The target, a hemerythrin-like domain-containing protein from Pseudomonadota: MTVSDWNTQTQDHLIDHLLARYHARHREQLPELVRMASRVEQVHGQHLQCPNGLADLLLDMQQELESHMLKEEQVLFPMLQMGMGPQASTPIQVMRYEHDQHAEALEQLLSLTNQITPPAEACNTWRSLYRELSAFHADLREHIRLENDILFARAAPSLAAARA

The starting design, a 76-residue minibinder: QSKSKREEKRELDELMFEFFRLAREQAKKVNPELYMELFAEFWALLMEAAHSSDIEDIIKAKKAIREAIEALEKLQ

Here is the predicted structure of the unmutated complex.
């Protein structure tokens, strides 16, 4: 099943997908990304194109994403699975706001890394970091899209209209 | 935001997740829909405080959730 087909799937199938494909995946991605960014900054800190500040940004993102995902897992998704979409309007608004903050962090990530473009002289570790950053960036964008545009929009349609 | 405010937000998060764990245990016994409605209302207040420009709002929210945890523990 492709990501583009999620509009035709049940809410429960979409939630299972979000948990397995994105929530679990981000928990795997972020510790390694932080480690690699720290190493690149440590070794290449004097290079004009070094993404100084990237490890700190990723640590902040890791903390915010973990808090965000736990709120969805412990409260919001169970509410939706019990058919309490109308009652979830406030939690959904909070999650959409936090998604905006995640998107802003992704823009900072792109700025620090010149659109995730390694310099010509980048070593293998630096190139591996940017490959994994590209995967993480794409994963988080799609994660946010599925939640905002499909899951939350179907659960609370009036909020989706107001948000646009 | 200041380093002190960031620490207060992190501690608020930790207290909130402890509250969620305890409240889930209670909800399994009593009424999951009631728990979710009470939590949604409490969540709105906590998030407004967590996103406040005033660190004292965060400190006040921590006190409120600590008291809620104590109340839940007495129901155990």
């Amino acid at each position: 099943m492709t990501v583009s087909d999620w509009n035709t799937q049940t809410q429960d199938h979409l939630i299972d997908h979000l948990l397995a494909r994105y929530h679990a995946r981000h928990r795997e991605q972020l510790p390694e990304l932080v480690r690699m960014a720290s190493r690149v900054e440590q070794v290449h800190g004097q290079h004009l194109q070094c993404p100084n500040g990237l490890a700190d940004l990723l640590l902040d993102m890791q903390q915010e994403l973990e808090s965000h995902m736990l709120k969805e897992e412990q409260v919001l998704f169970p509410m939706l699975q019990m058919g309490m979409g109308p009652q979830a309007s406030t939690p959904i608004q909070v999650m959409r706001y936090e998604h905006d903050q995640h998107a802003e962090a992704l823009e900072q990530l792109l700025s620090l890394t010149n659109q995730i473009t390694p310099p010509a002289e980048a070593c293998n570790t630096w190139r591996s970091l940017y490959r994994e950053l590209s995967a993480f960036h794409a994963d988080l964008r799609e994660h946010i899209r599925l939640e905002n545009d499909i899951l939350f929009a179907r659960a609370a349609p009036s909020l989706a209209a107001a948000r646009a | 935001q200041s380093k002190s405010k960031r620490e207060e937000k992190r501690e608020l998060d930790e207290l909130m997740f402890e509250f969620f764990r305890l409240a889930r245990e209670q909800a399994k016994k009593v009424n999951p829909e009631l728990y979710m409605e009470l939590f949604a209302e409490f969540w709105a207040l906590l998030m407004e405080a967590a996103h406040s420009s005033d660190i004292e709002d965060i400190i006040k929210a921590k006190k409120a959730i600590r008291e809620a945890i104590e109340a839940l523990e007495k129901l155990q």

The site lay on the target's helices, running from a polar patch (D60, Q63, E64, S67), past L70, K71 and Q74, to a largely hydrophobic surface (V75, M79, M82, M84, P91, V94) bordered by Y97 and E98. The binder's first helix covered S67 to V75, and its second lay along the hydrophobic surface.

All structures and outcomes here were computed, not measured. Each round modified the incumbent, the best design so far. Residues cited with numbers below 60 are the binder's, and the rest are the target's.

## Round 1

The substitutions were D to E at position 13 and F to L at position 17. D13 had hydrogen-bonded to target S67, and F17 had rested against S67, L70 and K71. The short version: likely no change in binding, so the incumbent stayed. E13 added a salt bridge to K71 but approached acidic E64 and E98, while L17 lost S67. Gains and costs may have cancelled.

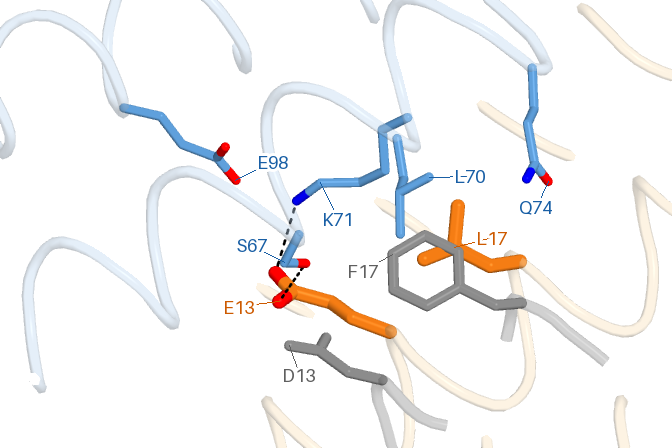
D13E and F17L near target S67, L70, K71 and E98, with old side chains gray, new ones orange and target residues blue. In every panel, a dashed line is a polar contact in that particular model; the text follows the consensus of the predictions, so the two can differ.

## Round 2

R went to F at position 24, E to H at 33, and M to Q at 36. R24 had hydrogen-bonded to target Q74, E33 had touched M84, and M36 had nestled among V75, M79, M82 and M84. This variant was predicted to bind more weakly than the incumbent and was dropped. No reliable pose emerged, though polar glutamine plausibly suited that greasy pocket poorly.

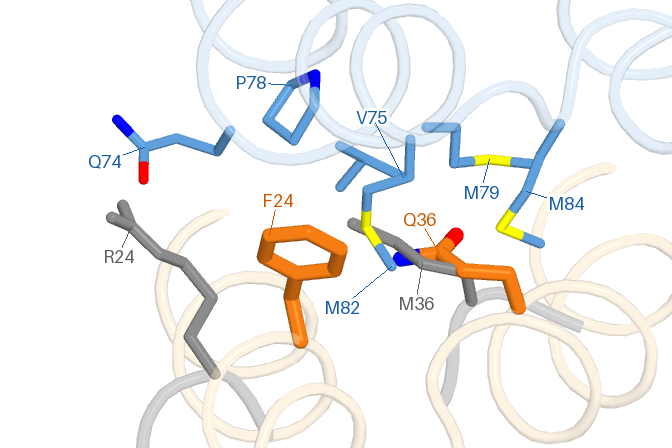
M36Q and R24F beside target Q74, V75, M79, M82 and M84.

## Round 3

Next came F to H at position 17, R to Y at 24, and E to Q at 33, altering the partners of target S67, L70 and K71, of Q74, and of M84, respectively. The predicted outcome was a loss of binding, and the incumbent remained. The variant's placement was uncertain, so contacts could not explain the loss.

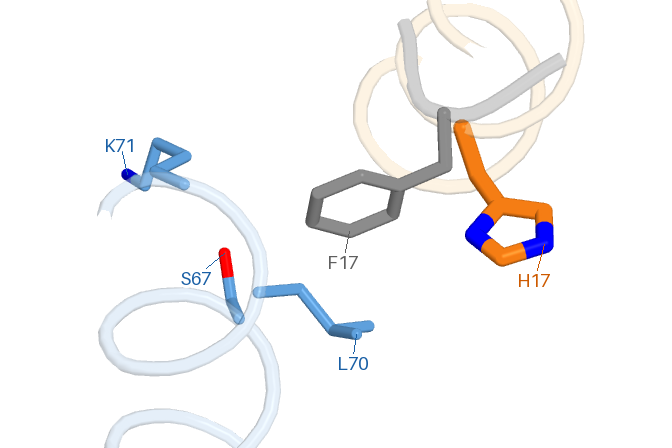
F17H, overlaid on the earlier design's pose, with target S67, L70 and K71.

## Round 4

This round changed K to R at position 9, A to I at 44, and H to Y at 51. K9 had lacked a steady partner, A44 had touched target T90, and H51 had leaned on Y97. In short, binding was likely better, and this became the incumbent.

R9 formed a salt bridge with E64, while neighboring R10 engaged D60, Q63 and E64. I44 reached P91, and Y51 covered V94, Y97 and E98, hydrogen-bonding to the last. Charge pairing and fuller packing could both have helped.

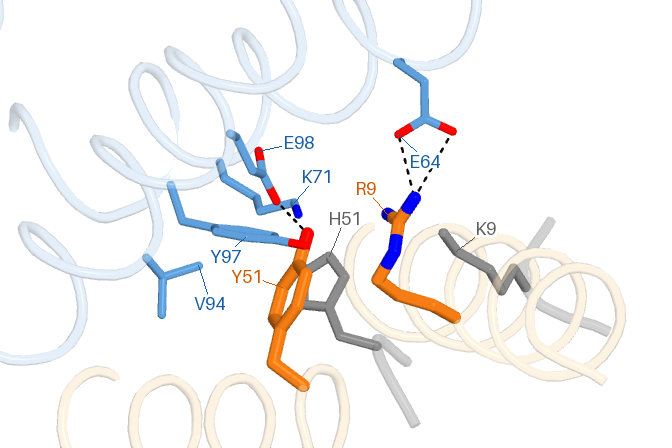
H51Y and K9R with target E64, K71, V94, Y97 and E98.

## Round 5

F became M at position 17, against target S67, L70 and K71, and Y became L at 35, which had no steady contact. The variant was a weaker predicted binder and was set aside. With no dependable pose, the cause stayed unclear.

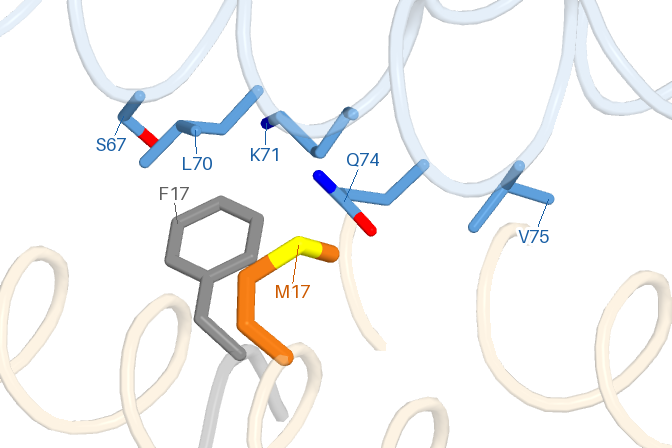
F17M facing target S67, L70 and K71.

## Round 6

The substitutions were F to Y at position 17, again over target S67, L70 and K71, and E to R at 48, which had grazed T90. The outcome was a large predicted loss, leaving the incumbent in place. No convincing pose was found. Burying tyrosine's hydroxyl may have been costly, but R48 could also have been responsible.

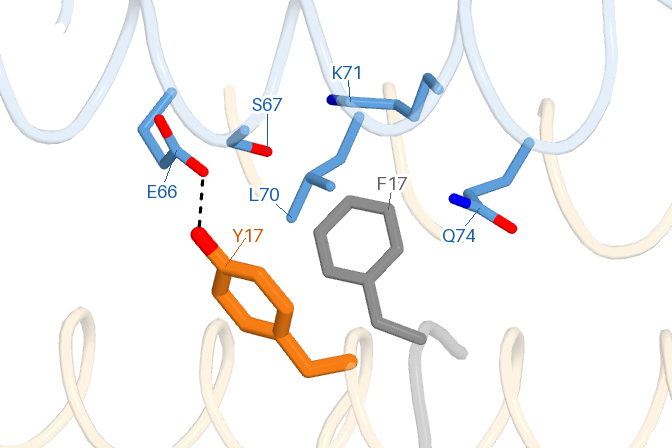
F17Y near target E66, S67, L70 and K71.

## Round 7

R went to L at position 10, M to K at 16, and M to H at 47. R10 had held target D60, Q63 and E64, both methionines had touched K71, and M47 had also met V94. The short version: likely much worse binding, so nothing was kept. The pose was unresolved, but leucine cannot form salt bridges, and K16 may have repelled K71.

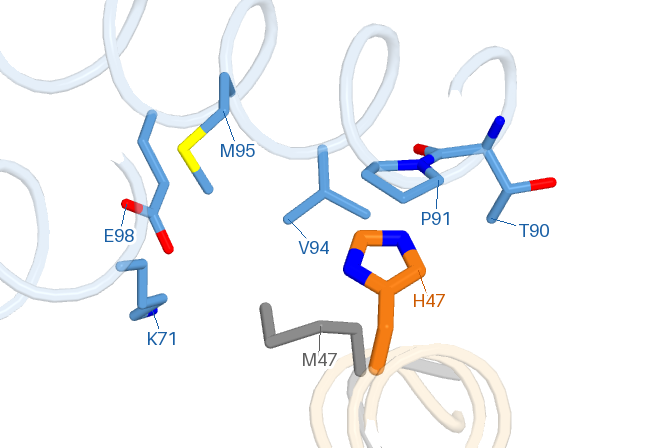
M47H, overlaid on the earlier design's pose, with target K71, P91 and V94.

## Round 8

R changed to S at position 10, which faced target D60, Q63 and E64, and F to L at 20, which lay on V75. The variant was expected to bind more weakly and was discarded. L20 touched both Q74 and V75, whereas S10 held nothing steadily, making the missing salt bridges the likelier cause.

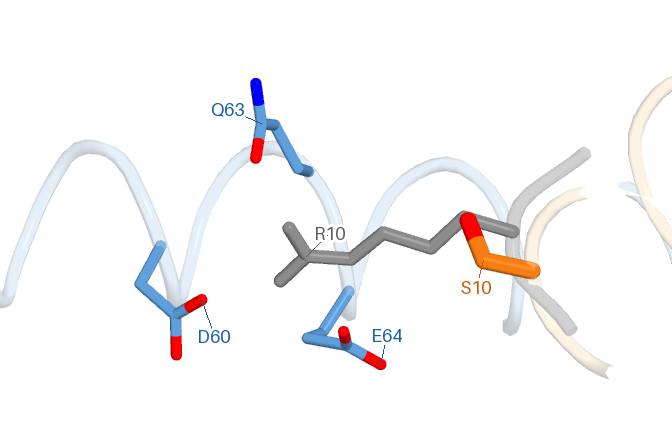
R10S opposite target D60, Q63 and E64.

## Round 9

Here D became S at position 13, and A became F at 40. D13 had touched target S67 and paired with K71, while A40 had sat against M79. The computed outcome was a large loss of binding, and the incumbent held. No trustworthy pose emerged. Serine gave up the charge pairing, and phenylalanine may have fitted poorly beside M79.

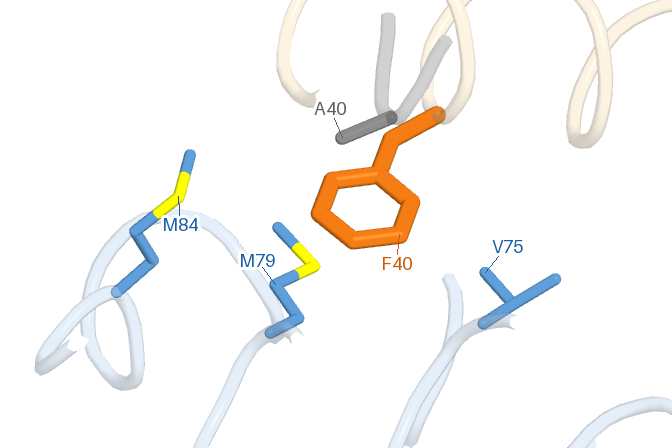
A40F among target V75, M79 and M84.

## Round 10

The substitutions were E to Y at position 33, which had brushed target M82, and W to F at 43, which had contacted K71, V75, L76, M79 and P91. In brief, binding was likely better, and both were carried forward. Y33 still only brushed M82, F43 kept all those partners except M79, and A40 gained M84. The smaller ring may have let the helix settle, though the contacts offered no clear explanation.

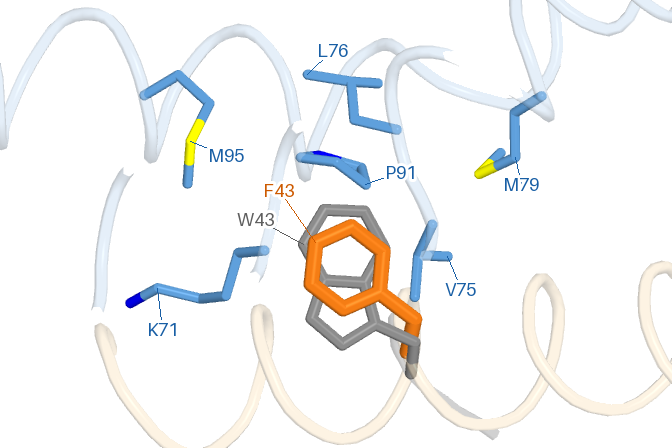
W43F with target K71, V75, L76, M79 and P91.

## Round 11

E went to Y at position 14, A to L at 40, and E to G at 48. E14 had lacked a steady partner, A40 had touched target M79 and M84, and E48 had met T90. Predicted binding was about the same as the incumbent's, so none was adopted. Y14 found L70, L40 traded M84 for P91, and G48 lost T90, apparently an even exchange.

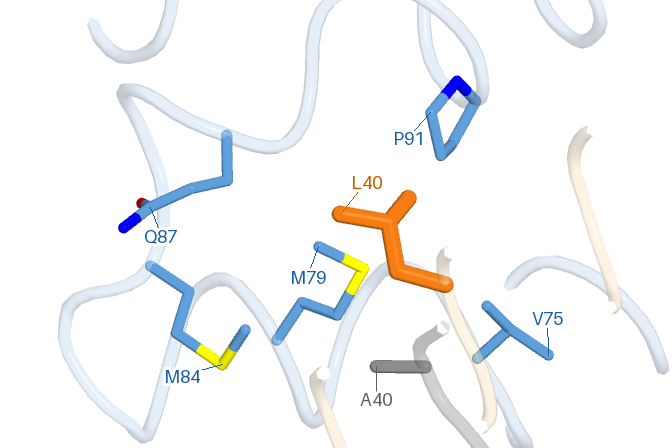
A40L near target M79, M84 and P91.

## Round 12

R became W at position 10, R became E at 24, and A became F at 40. The old residues had gripped target D60, Q63 and E64, grazed Q74, and touched M79 and M84, respectively. The outcome was a large predicted loss, and the variant was dropped. It had no reliable pose, but removing R10 and introducing F40 had each accompanied earlier losses.

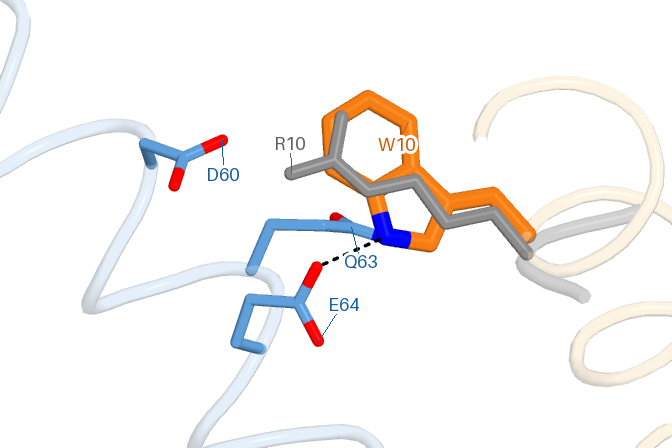
R10W facing target D60, Q63 and E64.

## Round 13

This round changed R to Q at position 6, which had salt bridges to target D60 and E64, and A to E at 40, beside M79 and M84. The short version: likely much worse binding, with the incumbent retained. Q6 scarcely reached the acids, and E40 lay against M79, M84 and Q87. Losing charge pairs and placing a carboxylate among methionines could both have hurt.

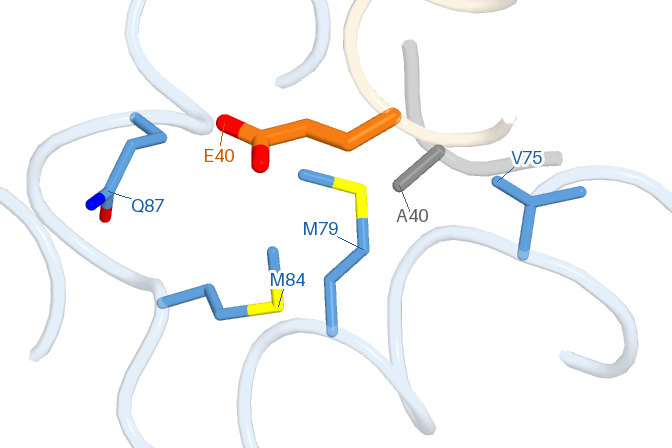
A40E beside target M79, M84 and Q87.

## Round 14

R went to K at position 6, opposite target D60 and E64, and D to E at 13, which had bonded to S67 and K71. This variant was predicted to bind more strongly and became the incumbent. K6 kept the D60 salt bridge, R9 paired with E64, and R24 hydrogen-bonded to the Q74 backbone. E13 retained both partners, despite nearby E98. Keeping the charges while changing their reach may have improved the fit.

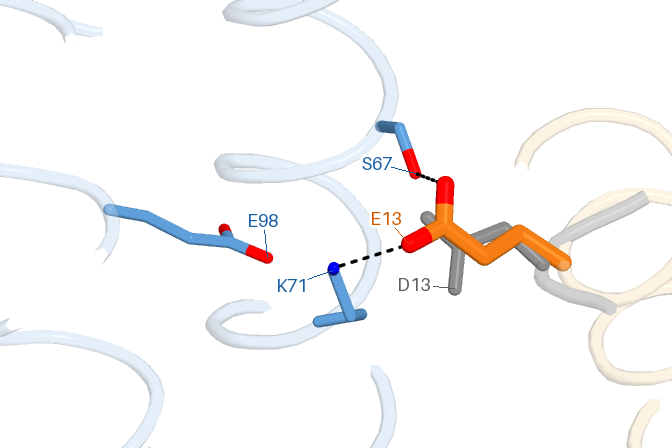
D13E with target S67, K71 and E98.

## Round 15

The substitutions were F to W at position 17, over target S67, L70 and K71, and F to M at 20, over V75. The computed outcome was a large loss of binding, so neither was kept. M20 stayed on V75, but W17 shifted from S67 toward Q74 and V75, and the R9 salt bridge and M16 contact disappeared. The bulkier ring may have displaced the first helix.

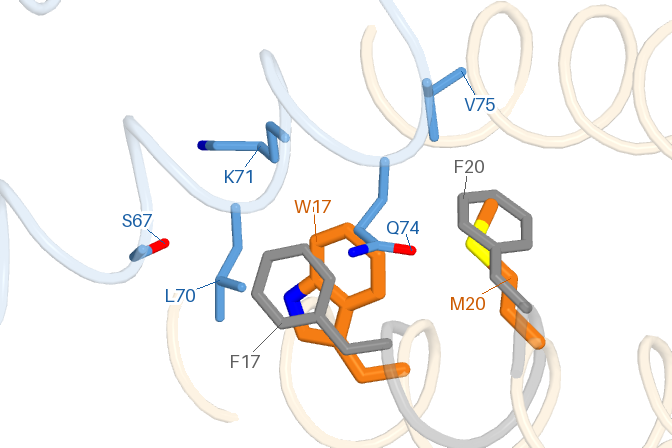
F17W and F20M along target S67, L70, K71, Q74 and V75.

## Round 16

K became L at position 6, which had paired with target D60, and R became I at 24, which had bonded to the Q74 backbone. In short, binding was likely much worse, and the incumbent stayed. The pose was uncertain, but neither hydrophobic side chain could have replaced those polar bonds.

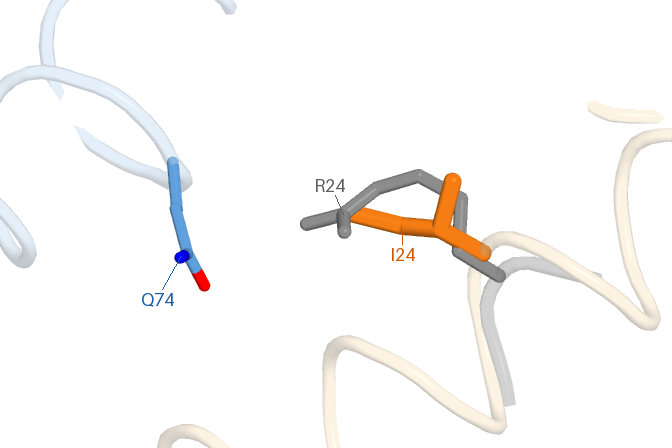
R24I, overlaid on the earlier design's pose, beside target Q74.

## Round 17

F went to I at position 20, which had covered target V75, and A to H at 40, which had touched M79. The variant was predicted to bind far more strongly and replaced the incumbent.

I20 lay against Q74 and H40 against M84. M47 gained V75 and P91, while Y35 took over the Q74 backbone hydrogen bond from R24. The interface seemed to have resettled, perhaps because I20 freed space and histidine, smaller and more polar than phenylalanine, suited its surroundings. Neither substitution was tested alone.

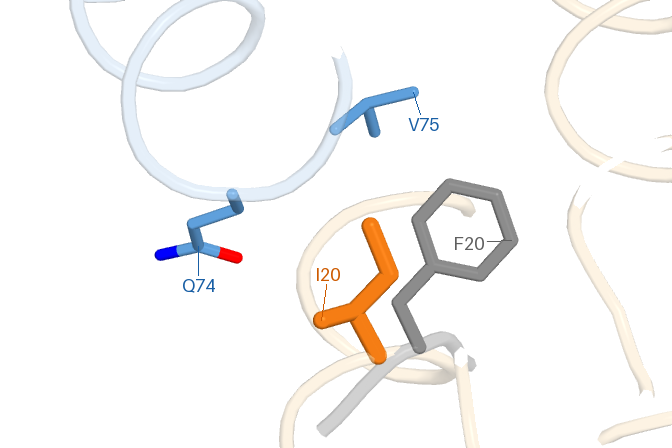
F20I next to target Q74 and V75.

## What the predictions favor

The best design overall came from round 17, with a confidently modelled interface and far better predicted binding than the start: QSKSKKEERRELEELMFEFIRLAREQAKKVNPYLYMELFHEFFILLMEAAYSSDIEDIIKAKKAIREAIEALEKLQ

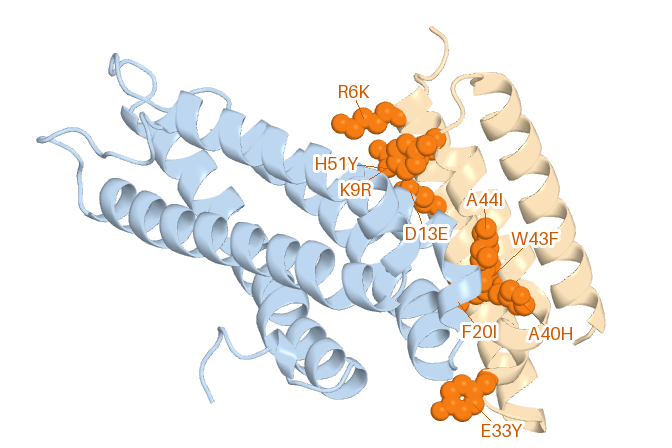
The final complex, with the target pale blue, the binder pale orange and side chains that differ from the start as orange spheres.

Substitutions always came in groups, so individual preferences remain inferences. On the first helix, the predictions favor positive residues at 6, 9 and 10 against target D60 and E64, an acid at 13 for S67 and K71, and hydrophobic M16 and F17 over K71, with F17 also covering L70. At 20, they favor isoleucine in combination with H40.

On the second helix, they favor M36 among target V75, M79 and M82, H40 beside M84, and hydrophobic F43, I44 and M47 across V75, P91 and V94. Tyrosines supply hydrogen bonds, from 35 to the Q74 backbone and from 51 to E98.

The changes to avoid are those that accompanied predicted losses: removing the charge at 6, 10 or 13, replacing R24, putting H, M, Y or W at 17, placing F or E at 40, and making 36 or 47 polar.